Scientist: A tryptophan on a loop, right beside a lysine, stands out at this site on the target, an HTH hxlR-type domain-containing protein from the Terrabacteria group.

The target sequence is: MKKLIVFTDEDCPIRYACHAIQGKWKLPVIYVLCENGTLRYNELKKALGVTNVMLSNTLKEMEEEGLVIRRQYNEIPPRVDYSLTEISMMLLPVIKEFSVWGEFLMEHERANSNSKSNNHQDDASTSANEETVITKESIS

The starting design, a 63-residue minibinder with two helices, is: DEEDEEDEFDDEMEEAWDEFDFFLEEFERAVKSGDEEGGEELAKRILETLARFFYFFFRFFRR

Colleague: Nothing here is measured; the structures and their effects on binding are all computed predictions. Each variant edits the current lead, the best binder so far, and its edits carry forward only if it takes over that role.

Scientist: Would V to R at position 31, with F to K at 57, likely compromise the binder's hold?

Colleague: Yes, the predicted hold weakens. Both edits trade a hydrophobic side chain for a positive charge, but neither design has a reliable placement on the target, so contacts cannot explain the result.

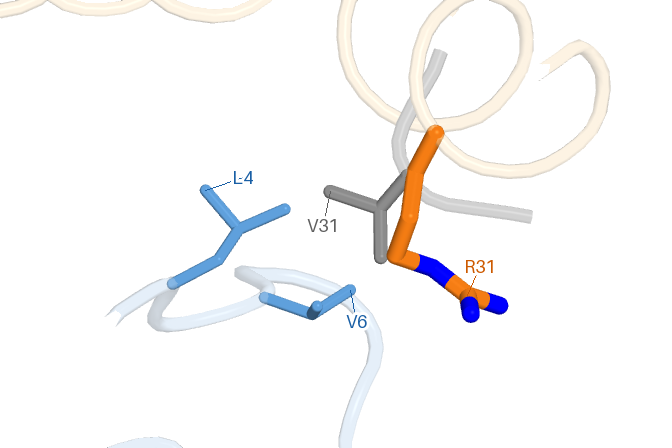
V to R at position 31 near target L4 and V6, with the old binder laid onto the new pose, the old side chain gray, the new orange and target residues blue. These views use one predicted model apiece and draw its polar contacts as dashes; the discussion ignores those that don't recur across predictions.

Scientist: What does E to D at position 28 do to the strength of the complex?

Colleague: Strengthens it, in the prediction, making this the current lead. The binder now has a defined placement, with D28 on its first helix forming a salt bridge to target R15 and a hydrogen bond to target H19. The shorter acid may suit that spacing.

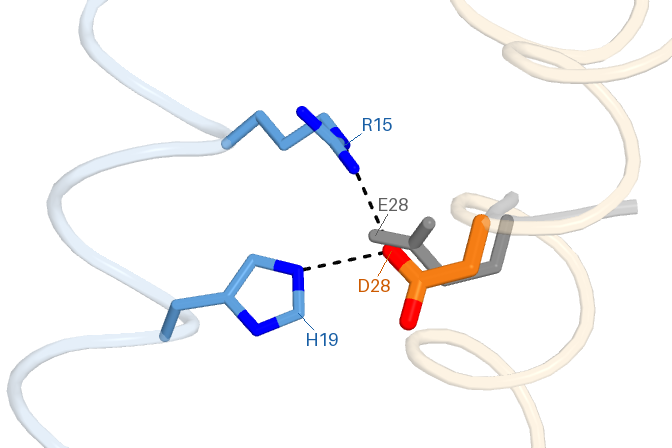
E to D at position 28, with target R15 and H19.

Scientist: Verdict on E to L at position 36, L to V at 50 and F to E at 56?

Colleague: Highly detrimental to predicted binding, and the placement becomes uncertain. On the binder's second helix, E36 had paired with target K3 and hydrogen-bonded to target F7 and T8, while L50 lay against target I21 and F98. Leucine lacks polar side-chain groups and valine has less reach, so either could contribute.

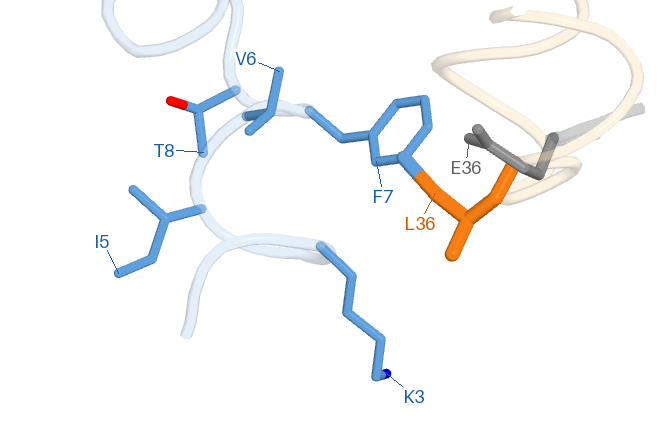
E to L at position 36, with target K3, F7 and T8.

Scientist: Do E to D at position 14, F to Y at 20 and E to D at 25 reduce affinity?

Colleague: No, predicted affinity increases, and all three carry forward. Binder Y20 adds a hydrogen bond to the backbone of target C18, D14 keeps the salt bridge to target K24, and D25 has no stable partner. The binder also shifts, losing contacts from its E8 and F9, so credit is hard to assign.

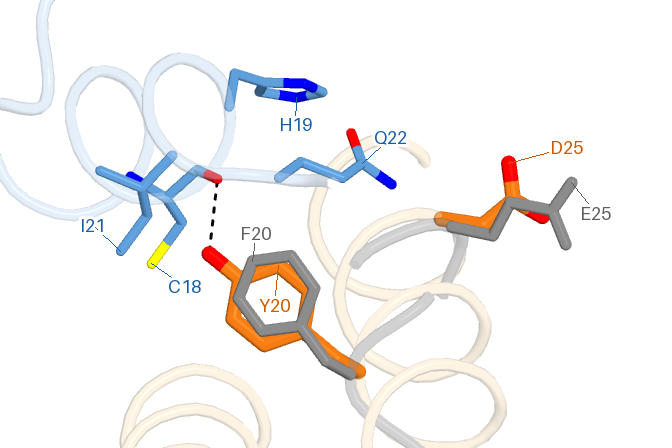
F to Y at position 20 and E to D at 25, with target C18 and Q22.

Scientist: Tell me what D to E at position 28, E to Q at 36 and L to F at 47 do to affinity.

Colleague: They lower predicted affinity sharply, leaving no dependable docking. They lengthen the acid facing target R15, remove a charge near target F7 and add bulk against target F98. Their effects cannot be separated here.

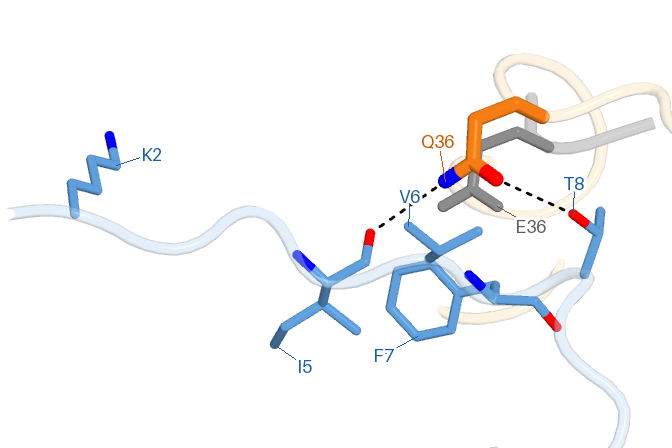
E to Q at position 36, with target V6, F7 and T8.

Scientist: Are D to E at position 10, L to P at 24 and F to L at 57 a help, a hindrance, or neither?

Colleague: A major hindrance to modelled binding, with the placement now unclear. Binder L24 had nestled against target C18, H19 and Q22, and proline probably disrupts its helix. However, the other edits also alter residues that touched target K24, P28 and Y31.

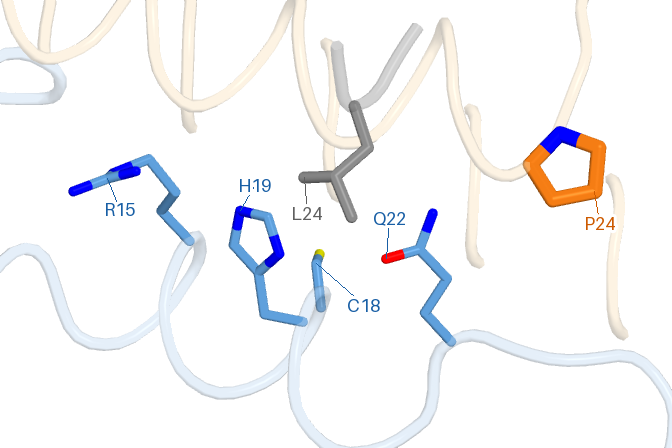
L to P at position 24, with the variant laid onto the earlier pose beside target C18, H19 and Q22.

Scientist: Would F to L at position 9, with A to L at 43, likely loosen the hold?

Colleague: Unlikely; the hold is predicted to tighten, and both edits join the current lead. Binder A43 touched target F7, whereas L43 reaches target L4, I5 and I14, plausibly filling that hydrophobic patch better. Binder position 9 makes no lasting contact either way, though it may still contribute.

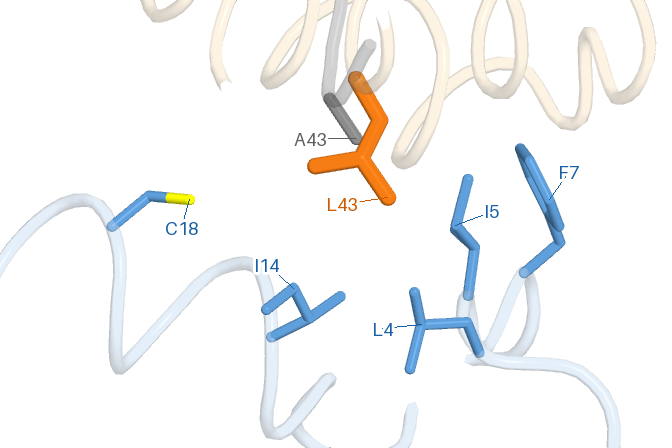
A to L at position 43, with target L4, I5, F7 and I14.

Scientist: What does D to A at position 28 do to the complex?

Colleague: Weakens it greatly, by prediction. Alanine loses the salt bridge to target R15 and the hydrogen bond to target H19, and merely grazes the arginine. As a lone edit, it is good evidence that these polar contacts matter.

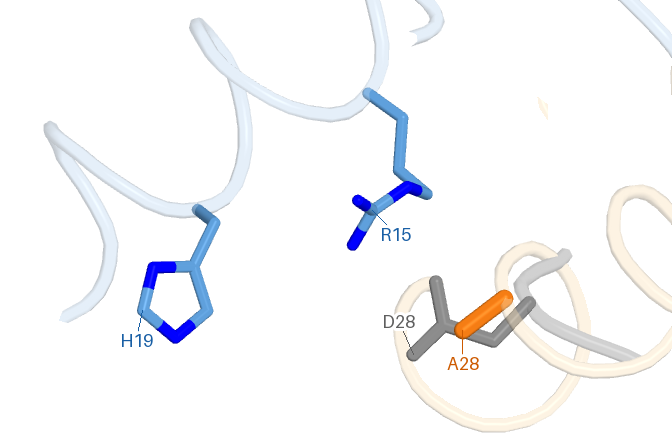
D to A at position 28, with target R15 and H19.

Scientist: Verdict on E to I at position 5 and F to L at 58?

Colleague: Detrimental to computed binding. Binder F58 spans target Y31, I95 and S99, and the smaller leucine loses I95. Binder position 5 has no regular partner, so suspicion falls on the missing ring, though this pair cannot establish that.

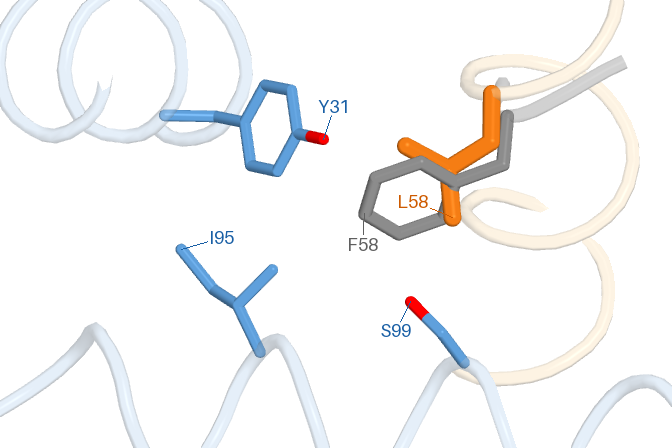
F to L at position 58, with target Y31, I95 and S99.

Scientist: Do R to I at position 52 and F to L at 61 reduce affinity?

Colleague: No, modelled affinity rises, and both are kept. Binder residue 61 switches from target L48 to Y31, while residue 52 retains only a glancing touch on target M106. Binder W17, L50 and F57 also lose some packing, so the contacts do not readily explain the gain.

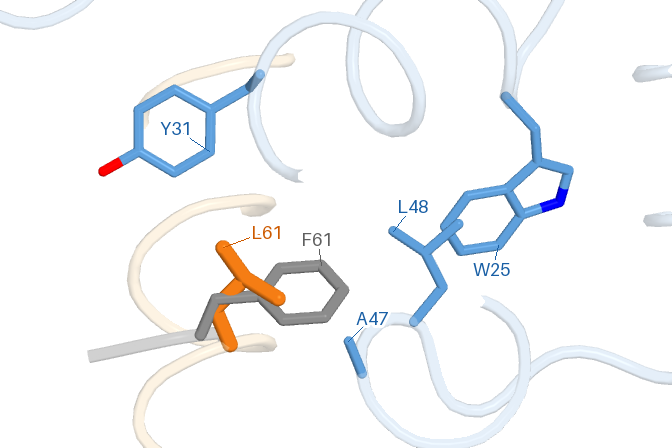
F to L at position 61, with target Y31 and L48.

Scientist: Tell me what F to L at both positions 57 and 60 does to affinity.

Colleague: Lowers it, as predicted here. Binder L57 still meets target P28, but L60 gives up faint contact with target W25 and L48. The salt bridge from binder R59 to target E103 also disappears, so the cost may be partly indirect.

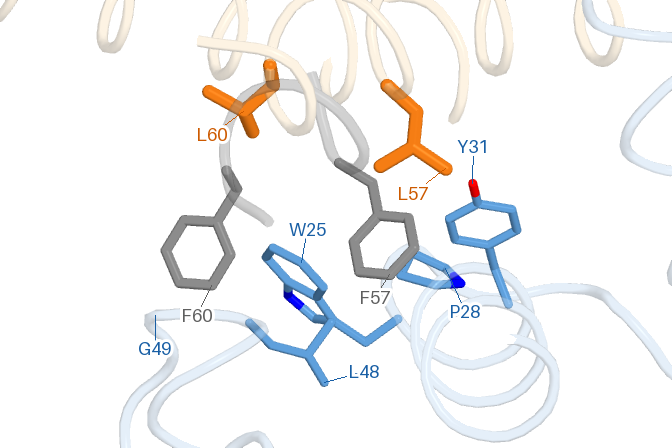
F to L at positions 57 and 60, with target W25, P28 and L48.

Scientist: Could you give me your verdict on D to E at position 28 with A to I at 51: help, hindrance, or neither?

Colleague: A large predicted hindrance. Binder E28 retains the bonds to target R15 and H19, and I51 still meets target F98 and W101. Yet salt bridges to target K3 and E103 vanish, and binder L47 leaves target F98. Bulky isoleucine may wedge the surfaces apart, though the longer acid may share the blame.

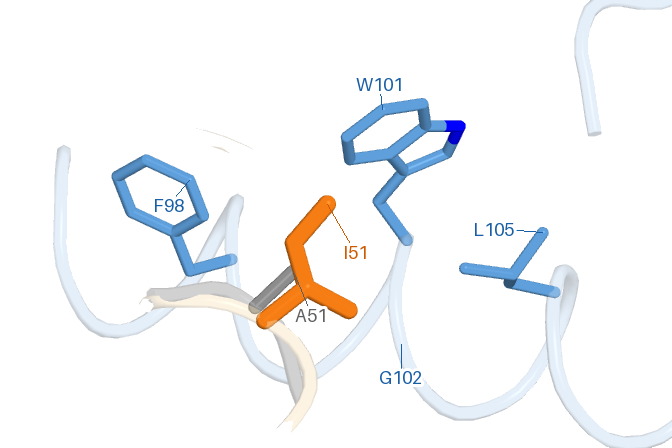
A to I at position 51, with target F98 and W101.

Scientist: Would F to L at position 58 alone likely compromise the hold?

Colleague: Yes, the modelled hold weakens. Leucine keeps target Y31 but loses target I95 and S99, and contacts gained by binder L50 and F57 do not compensate. With the edit isolated, the ring's broad reach looks useful.

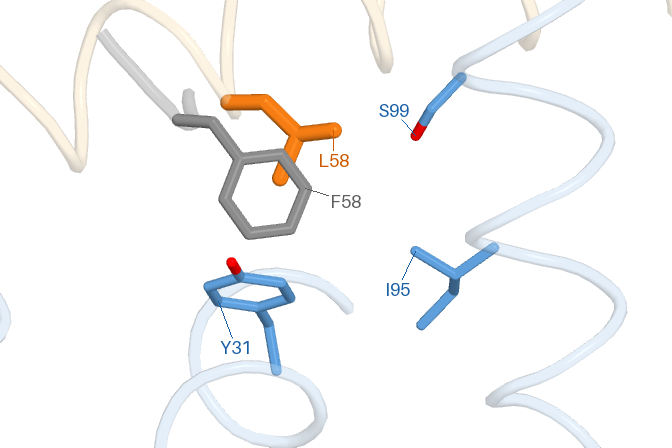
F to L at position 58, with target Y31, I95 and S99.

Scientist: What do Y to W at position 20, L to S at 24 and V to Q at 31 do to the complex?

Colleague: They are predicted to weaken it severely, and no convincing arrangement remains. Tryptophan lacks the hydroxyl that probably bonded to target C18, while serine and glutamine put polar groups where hydrophobic side chains covered target C18 and F7. Any of these could be responsible.

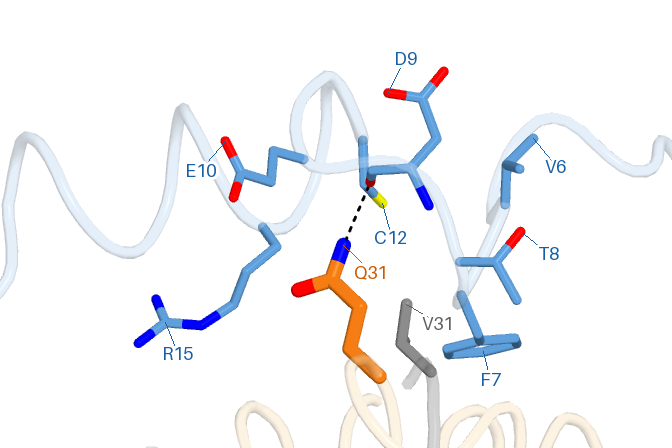
V to Q at position 31, with target F7 and R15.

Scientist: Verdict on F to Y at position 56?

Colleague: Neutral for predicted binding, so the current lead stays. Tyrosine sits more fully against target M106, but binder K32 comes near target R15. Repulsion between those positive charges might offset the extra packing.

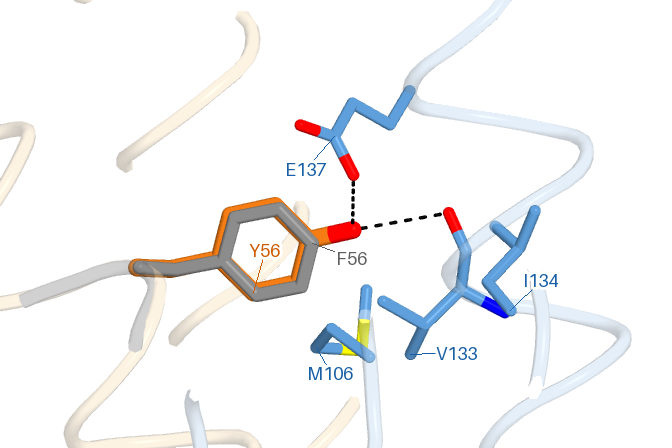
F to Y at position 56, with target M106.

Scientist: Do D to S at position 21, V to I at 31 and A to G at 51 reduce affinity?

Colleague: Yes, computed affinity falls steeply. Serine loses the hydrogen bond to target Q22, while isoleucine keeps valine's partners. Glycine surrenders alanine's snug fit against target F98 and W101 and may destabilize the helix. Binder Y20 also loses packing, so there are several possible causes.

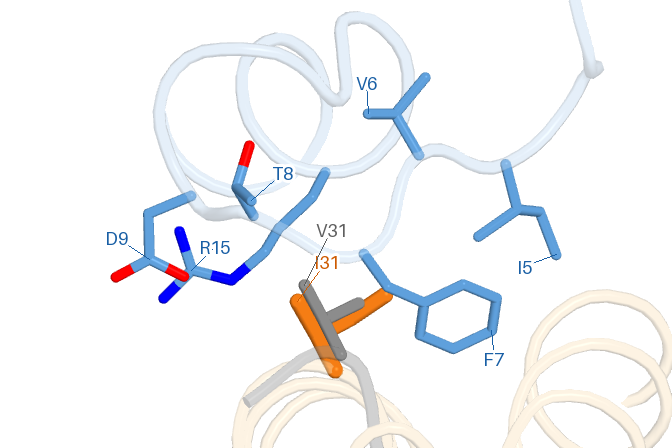
V to I at position 31, with target F7 and R15.

Scientist: Tell me what D to S at position 1 and F to Y at 60 do to affinity.

Colleague: They raise predicted affinity, and both enter the current lead. Where phenylalanine only brushed the target, binder Y60 rests on W25, the target's loop tryptophan, and hydrogen-bonds to the backbone of target L48 and G49. Binder S1 has no persistent contact, so tyrosine's hydroxyl is the likelier cause, though it is not isolated.

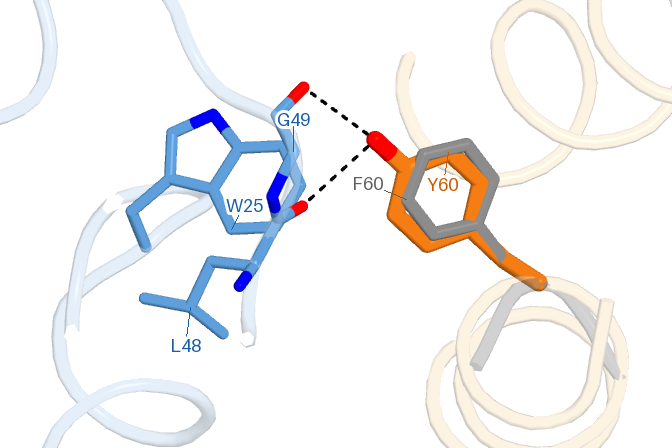
F to Y at position 60, with target W25, L48 and G49.

Scientist: Is E to I at position 5, with E to Q at 36, a help, a hindrance, or neither?

Colleague: Neither, really, for expected binding, so they are not kept. Binder Q36 gains hydrogen bonds to the backbone of target I5 and F7, but binder L43 loses target L4 and I5, perhaps an even trade. Binder position 5 remains unengaged.

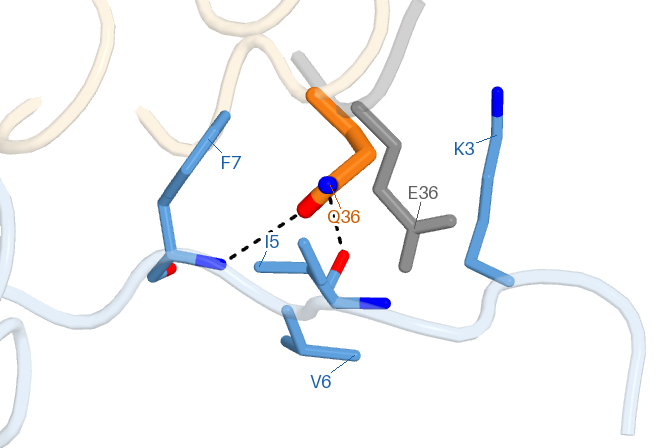
E to Q at position 36, with target K3, I5 and F7.

Scientist: Would E to A at position 40, with F to R at 53, likely compromise the hold?

Colleague: Yes, the predicted hold suffers badly, and the docking becomes unreliable. Binder E40 had touched target I5, and binder F53 had covered target P28. Charged arginine may be a poor partner for proline's nonpolar ring, but neither edit is seen alone.

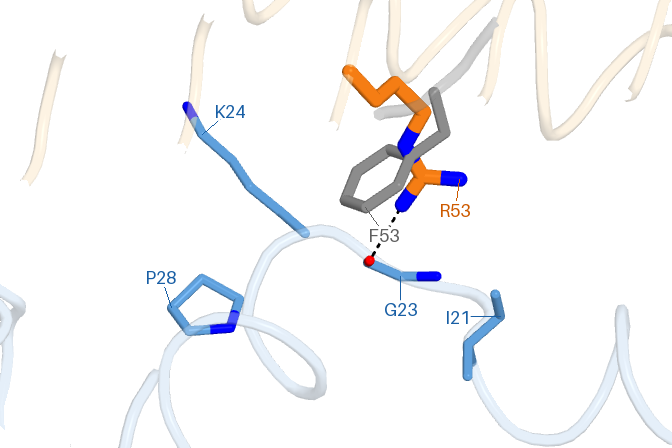
F to R at position 53, with target K24 and P28.

Scientist: Which design is best overall?

Colleague: The one that adds S1 and Y60 to the retained L9, D14, Y20, D25, D28, L43, I52 and L61. It has a confidently modelled interface and far better predicted binding than the start.

Its sequence is: SEEDEEDELDDEMDEAWDEYDFFLDEFDRAVKSGDEEGGEELLKRILETLAIFFYFFFRYLRR

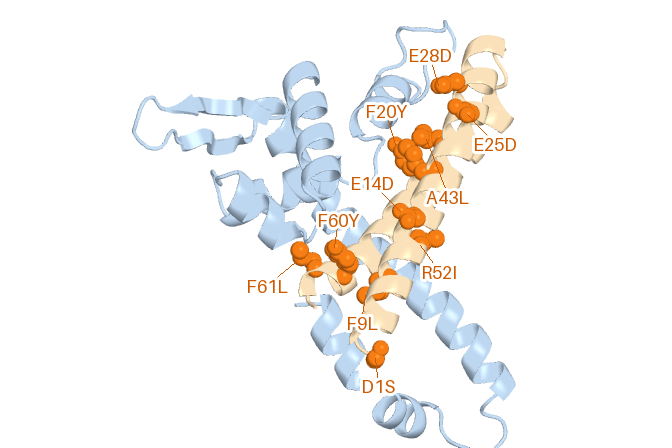
The whole final complex, with the target pale blue, the binder pale orange and side chains that differ from the start as orange spheres.

Scientist: So what does this target want from a binder?

Colleague: On the binder's first helix, the predictions favor short acids: most clearly D28 for target R15 and H19, alongside D10 and D14 for target K24 and D21 for target Q22. They also favor tyrosines at binder positions 20 and 60, which can both pack and hydrogen-bond to the target's backbone, though each arrives with other edits.

The favored packing is largely hydrophobic: binder L24 on target C18, V31 on target F7, L43 on target L4, I5 and I14, F53 on target P28, and F58 across target Y31, I95 and S99. Binder L47, L50, F54 and the small A51 surround target F98.

The predictions argue most directly against removing the binder's acid at 28 or its ring at 58. Less certainly, because the edits come in groups, they discourage proline or serine at 24, polar side chains at 31, isoleucine or glycine at 51, and arginine at 53.